A helical minibinder and a DUF4375 protein

The target is a DUF4375 domain-containing protein from Pseudomonadota, possibly a single domain of it. Its binding site consists mostly of loops, with smaller contributions from strands and helices. All structures and effects described here are computed predictions and may not reflect real binding.

Target sequence: MTILSTSAKEDLSLYNNEFFQFSPDWEFMPEAKYLKFDNKWLVTAEFGCSCGFRHLCGGSVELGFGEPEDWFPETASTIESTRQVIALIRAIVEKGEHVDCVDGWCNDQEEAEPLDGELDINLETIENLSFRFFENYRFNFVKQ

Starting binder sequence: PSIEEVLEILGEKNTDRLRKNSRFIVRLVAKRRGIPLSEEELARYTQLHVEDYVRRMGQNYVRQEEKRRAAQ

Here is the predicted structure of the unmutated complex.
Amino acid sequence: MTILSTSAKEDLSLYNNEFFQFSPDWEFMPEAKYLKFDNKWLVTAEFGCSCGFRHLCGGSVELGFGEPEDWFPETASTIESTRQVIALIRAIVEKGEHVDCVDGWCNDQEEAEPLDGELDINLETIENLSFRFFENYRFNFVKQ
Amino acid sequence: PSIEEVLEILGEKNTDRLRKNSRFIVRLVAKRRGIPLSEEELARYTQLHVEDYVRRMGQNYVRQEEKRRAAQ
Repeated sequence: MTILSTSAKEDLSLYNNEFFQFSPDWEFMPEAKYLKFDNKWLVTAEFGCSCGFRHLCGGSVELGFGEPEDWFPETASTIESTRQVIALIRAIVEKGEHVDCVDGWCNDQEEAEPLDGELDINLETIENLSFRFFENYRFNFVKQ
Repeated sequence: PSIEEVLEILGEKNTDRLRKNSRFIVRLVAKRRGIPLSEEELARYTQLHVEDYVRRMGQNYVRQEEKRRAAQ
């Protein structure tokens, strides 16, 4: 499940559609302590699951960012959900706001699990179609 | 790949995480729709979500396992 924080004060749920939803259900994840900005959200895709975004699980994070390829099949809705949510994040950052996120399991954990890593995501160099969430990583979205 | 094959690749810890995460999602969707669930319905829908996840993501796990074995 993906949780996100931002300095932006606007109601991000107003952008909700069939491809992504922002909601206030972020408190169920103790990993929220890794988020650095005031306004927190749960971000979901198809069927209320962040697994509907392009993401890399544990040992697959070495694949990194890249456009969809036939040898690593991803559905059209997964690709579109990811493209749209990163486009919104880009628009927010371009206005001068901050955005970070954490992707992890929502598995009734009482304490936050350790992060596997943190990355600054340079929106100047990453195309919307190449973006993937990484399991147990904190992403900080920047314009550099 | 079969569901059993994917669950073997995940291992016991990650299979347990997947089931709990699926349970959370089923509860979240039911809450958003205003639908009360019995414990039996919750367990049934959780299992269906796990199976659907494995059908959608299982190829990625199999390819990761093949890559890991090739590196040995």

The 72-residue binder meets the site with its second and third helices. Helix 2 reaches from target W105 and N107 to S23 and D25, while helix 3 lies against target C51, C57, W71 and F72. Each mutant is made from the running best, initially this starting design.

The first mutant combines R32T in helix 2 with R56I in helix 3, and predicted affinity turns out lower. Binder R32 hydrogen-bonds to target S23, while R56 only grazes target C51. Threonine may be too short to keep that bond, but the mutant cannot be placed reliably on the target, and either replacement could be responsible.

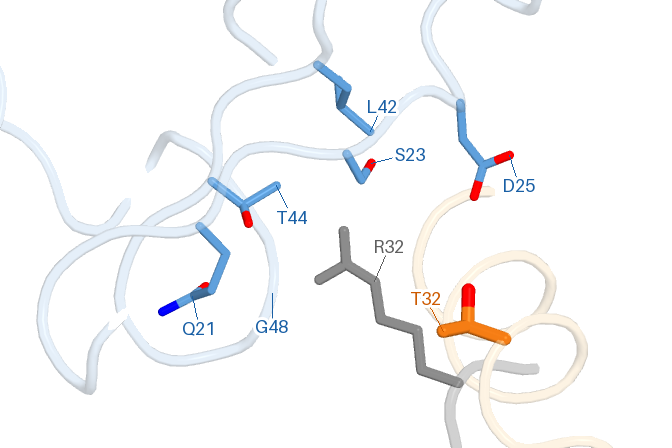
R32T near target S23 and D25, with the old side chain in gray, the new one in orange and target residues in blue. These views use one predicted model apiece and draw its polar contacts as dashes; the text counts only contacts that most of the models share.

The R17H mutant is modelled as a worse binder than the running best. Binder R17 rests against target W105 and N107 and forms a salt bridge with E113. Histidine yields no dependable binding geometry, perhaps because its rigid ring fits poorly where a flexible chain lay.

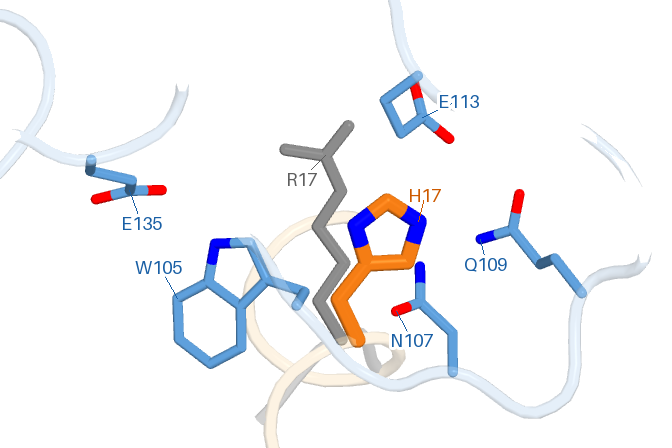
R17H beside target W105, N107 and E113.

With R56V and Y61K, the binder is expected to be weaker. The ring of binder Y61 covers target C57, and lysine substitutes a charged, flexible chain for that flat surface. This is a plausible cost, although the complex is uncertain and R56V may contribute.

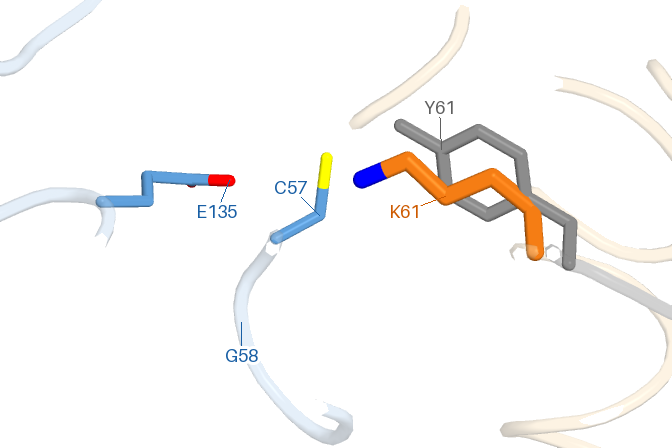
Y61K, laid onto the earlier design's pose, near target C57, G58 and E135.

Pairing R17H with H49L sends computed affinity down. Binder H49, in helix 3, only brushes target C49, and the mutant has no well-defined placement. Since R17H is unfavorable alone, the pair says little about leucine.

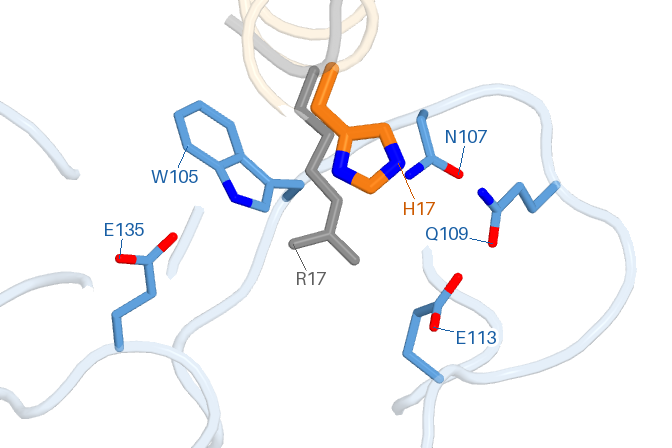
R17H in the double mutant, with target W105, N107 and E113.

I25E and H49I on the binder reduce predicted binding. Binder I25 nestles against target M1 and C49. The new contacts are unresolved, but burying a carboxylate among these sulfur-containing side chains would probably cost hydration without supplying a countercharge.

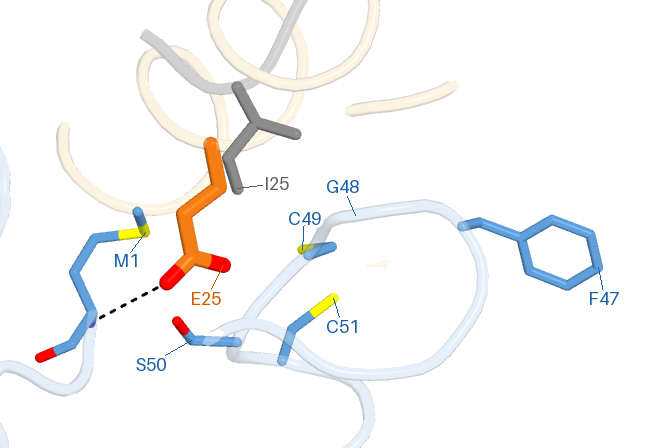
I25E near target M1, F47 and C49.

Between F24M with Y53R and the running best, the predicted advantage goes to the running best. Binder F24 contacts target M1, F28 and C106, and binder Y53 meets target C51. Removing an aromatic ring from each helix may explain why no convincing complex emerges, though the two effects cannot be separated.

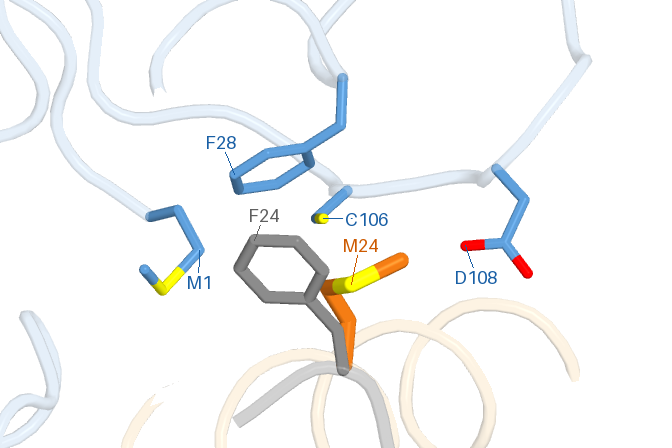
F24M among target M1, F28 and C106.

Predicted affinity following R17N and R56L is about unchanged, and neither is carried forward. Binder N17 gives up the salt bridge to target E113, but stays against W105 and hydrogen-bonds to N107. Binder L56 makes no lasting contact. A positive charge at position 17 thus seems dispensable here, with the amide's hydrogen bond possibly compensating.

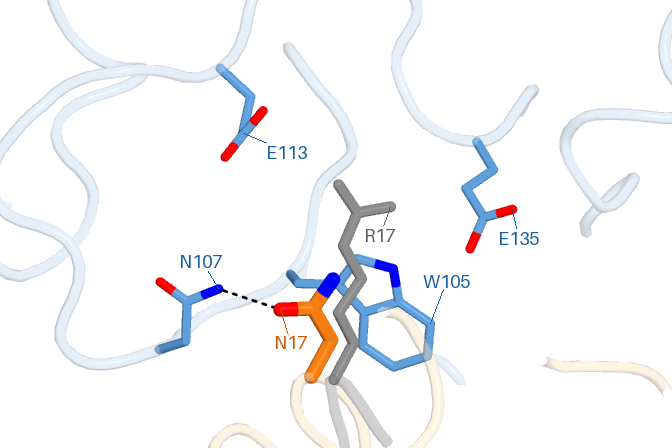
R17N beside target W105, N107 and E113.

The R17E mutant looks, in the prediction, like a worse binder. Its position on the target is uncertain, but the replacement puts an acid where arginine paired with target E113. Repulsion would explain why reversing the charge appears more costly than neutralizing it with asparagine.

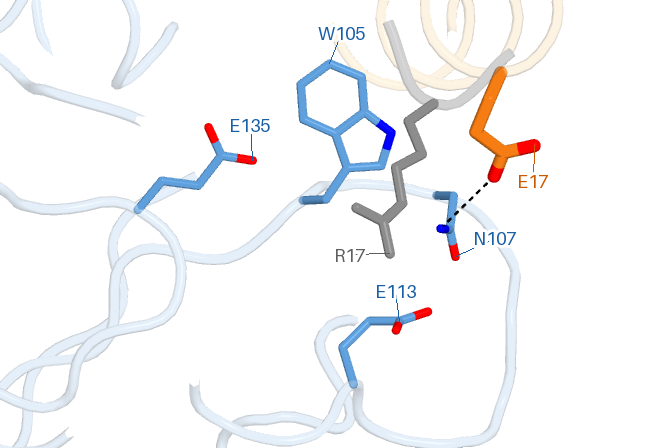
R17E near target W105, E113 and E135.

A mutant carrying R17I and N60W is computed to bind more weakly, with no trustworthy arrangement of the chains. Isoleucine cannot make the polar contacts of arginine or asparagine, and tryptophan may be too bulky where binder N60 touches target F72. Either could account for the result.

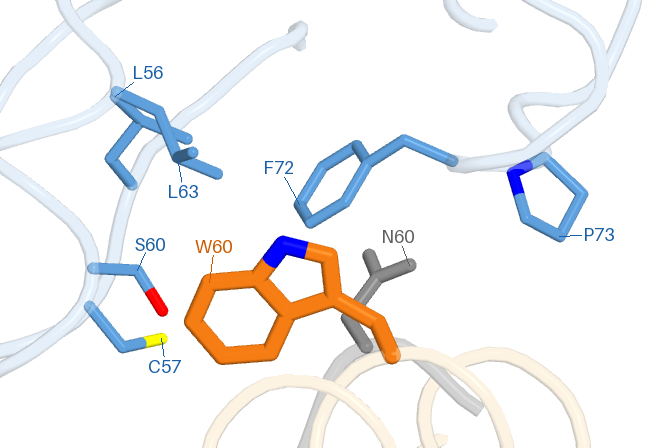
N60W, laid onto the earlier design's pose, near target C57, S60 and F72.

For L28F, predicted affinity rises sharply, and this mutant becomes the running best. Binder L28, in helix 2, lies against the charged target D25, whereas phenylalanine reaches target M1, F28 and L42. This nonpolar cluster probably suits the larger ring. The whole binder also shifts: its V29 meets target C49, and its Y53 moves from target C51 to C57 and W105. The gain comes despite binder K31 losing its salt bridge to target D25 and binder M57 leaving target H55.

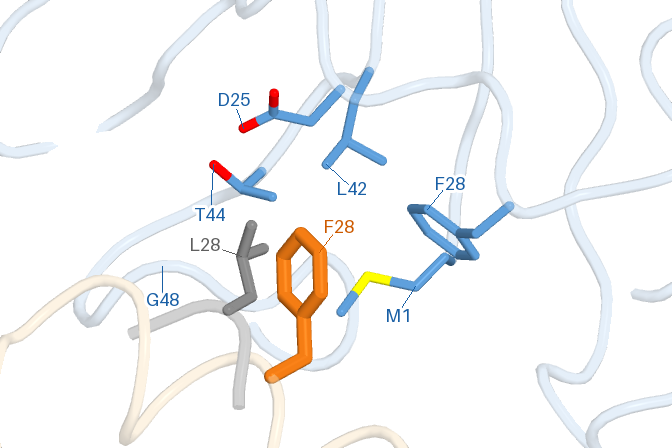
L28F with target M1, D25, F28 and L42.

Adding H49Y and R63L takes modelled binding far below the new running best. Binder H49 now skims target C51, while binder R63 lies along target L63 and W71 and pairs with E69. Leucine cannot keep that salt bridge, and tyrosine might crowd position 49, but without a reliable complex the cause remains open.

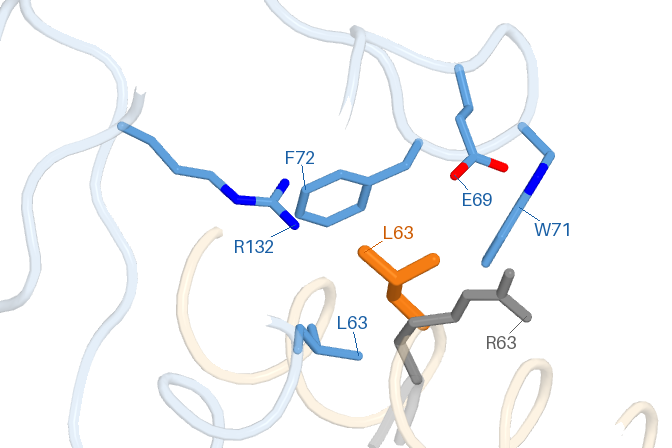
R63L near target L63, E69 and W71.

Against L18Y with F24D, the running best holds a large predicted advantage. Binder L18 leans on target W105, and binder F24 on target F28 and C106. The mutant's contacts cannot be assigned, but aspartate would bring charge to a nonpolar patch, and tyrosine may overfill leucine's space.

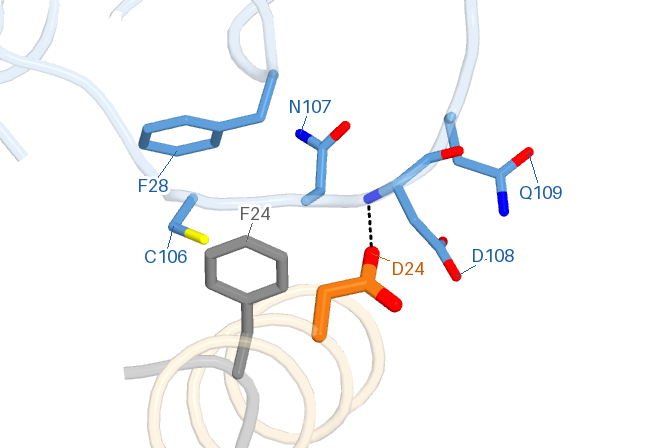
F24D near target F28, C106 and D108.

After K20R and Q59D, computed affinity turns out lower. The contacts of binder position 20 with target N107 and position 59 with target F72 both become marginal, and binder N60 loses a hydrogen bond to the backbone of target C57. A short, charged aspartate is plausibly a poor neighbor for F72, though both helices loosen their contacts.

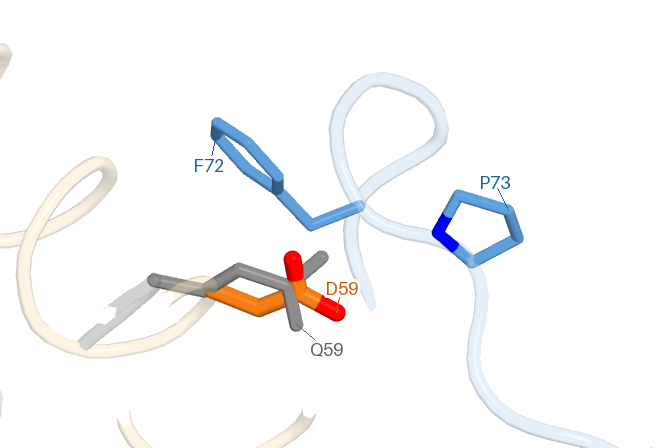
Q59D beside target F72 and P73.

N60Y is modelled as a worse binder than the running best. Binder N60 bonds to the target C57 backbone and touches S60 and F72. Tyrosine instead hydrogen-bonds to target E62 and the G59 backbone, resting on G59, S60 and L63. Meanwhile binder M57 leaves target C57, and binder Q64 loses contacts with target G59 and S60. The large ring seems to gain its interactions at its neighbors' expense.

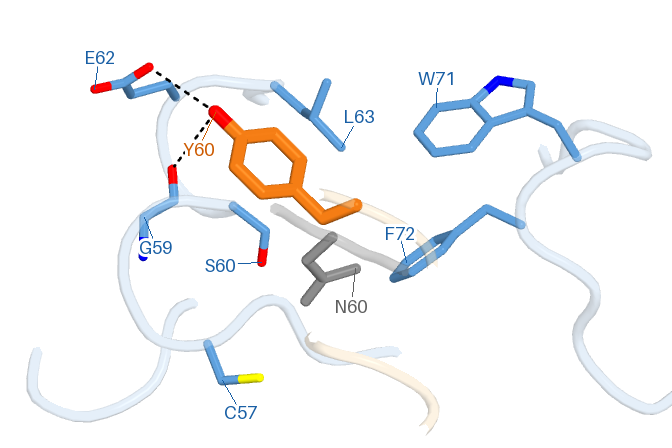
N60Y among target G59, S60, E62 and L63.

The mutant with Q59P and N60L is a stronger predicted binder and becomes the running best. Binder P59 touches target W71 as well as F72. Binder L60 trades the backbone hydrogen bond for a seat among target L56, C57, S60, W71 and F72. Nearby, binder R56 bonds to the target C51 backbone and M57 gains target H55 and L56, although binder V29, Y53 and Q64 lose some packing. Compact nonpolar side chains appear to suit this aromatic surface, but the credit belongs to the pair.

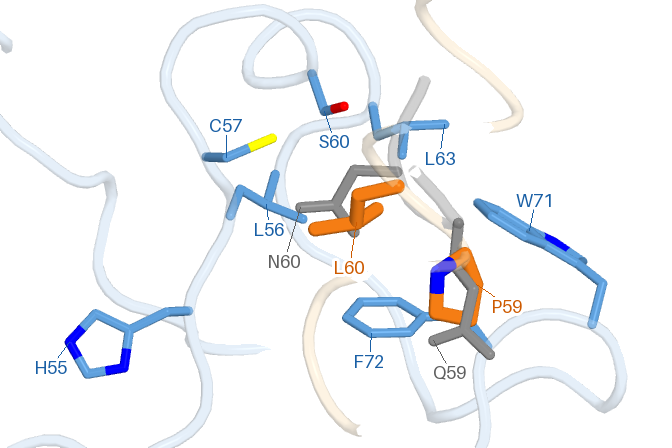
Q59P and N60L with target L56, C57, W71 and F72.

With L10M and R17K, predicted affinity goes up, and both are kept. Position 10, in helix 1, goes from no stable contact to a glancing one with target W105. Binder K17 stays on W105 without the salt bridge to target E113, and binder Q64 gains a hydrogen bond to target S60. These modest changes do not clearly explain the improvement.

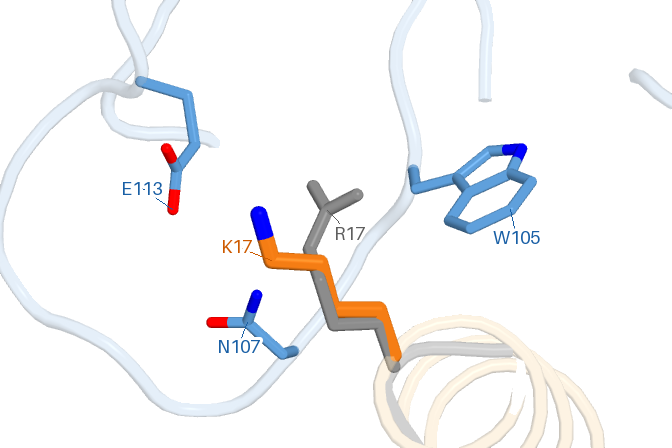
R17K beside target W105, N107 and E113.

The best design overall carries L10M, R17K, L28F, Q59P and N60L, and is predicted to bind far better than the start.

Final binder sequence: PSIEEVLEIMGEKNTDKLRKNSRFIVRFVAKRRGIPLSEEELARYTQLHVEDYVRRMGPLYVRQEEKRRAAQ

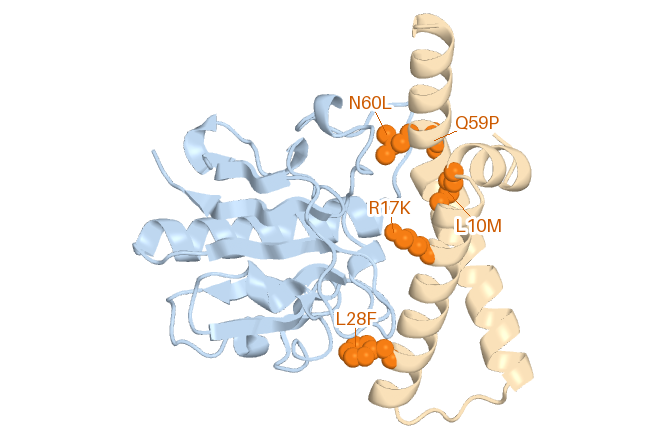
The final complex, with the target in pale blue, the binder in pale orange and side chains that differ from the start as orange spheres.

The predictions favor a binder that covers the target's nonpolar patches with both helices. On helix 2, the clearest preference is for phenylalanine at position 28, facing target M1, F28 and L42, alongside the binder's hydrophobic F24 and I25. Binder positions 17, 18 and 21 surround target W105, with N21 bonding to the target C106 backbone. Position 17 accommodates arginine and, in the combinations tried, lysine or asparagine.

On helix 3, the predictions favor proline at 59 together with leucine at 60, against target W71 and F72. Binder Y53, M57 and Y61 extend the packing, while salt bridges join binder R32 to target D25, and binder R63 and K67 to target E62. They disfavor histidine or glutamate at 17 and tyrosine at 60. On the less certain evidence of paired replacements, they also argue against acids at 24, 25 or 59, tryptophan at 60, and removing the interface's aromatic rings or the arginines at 32 and 63.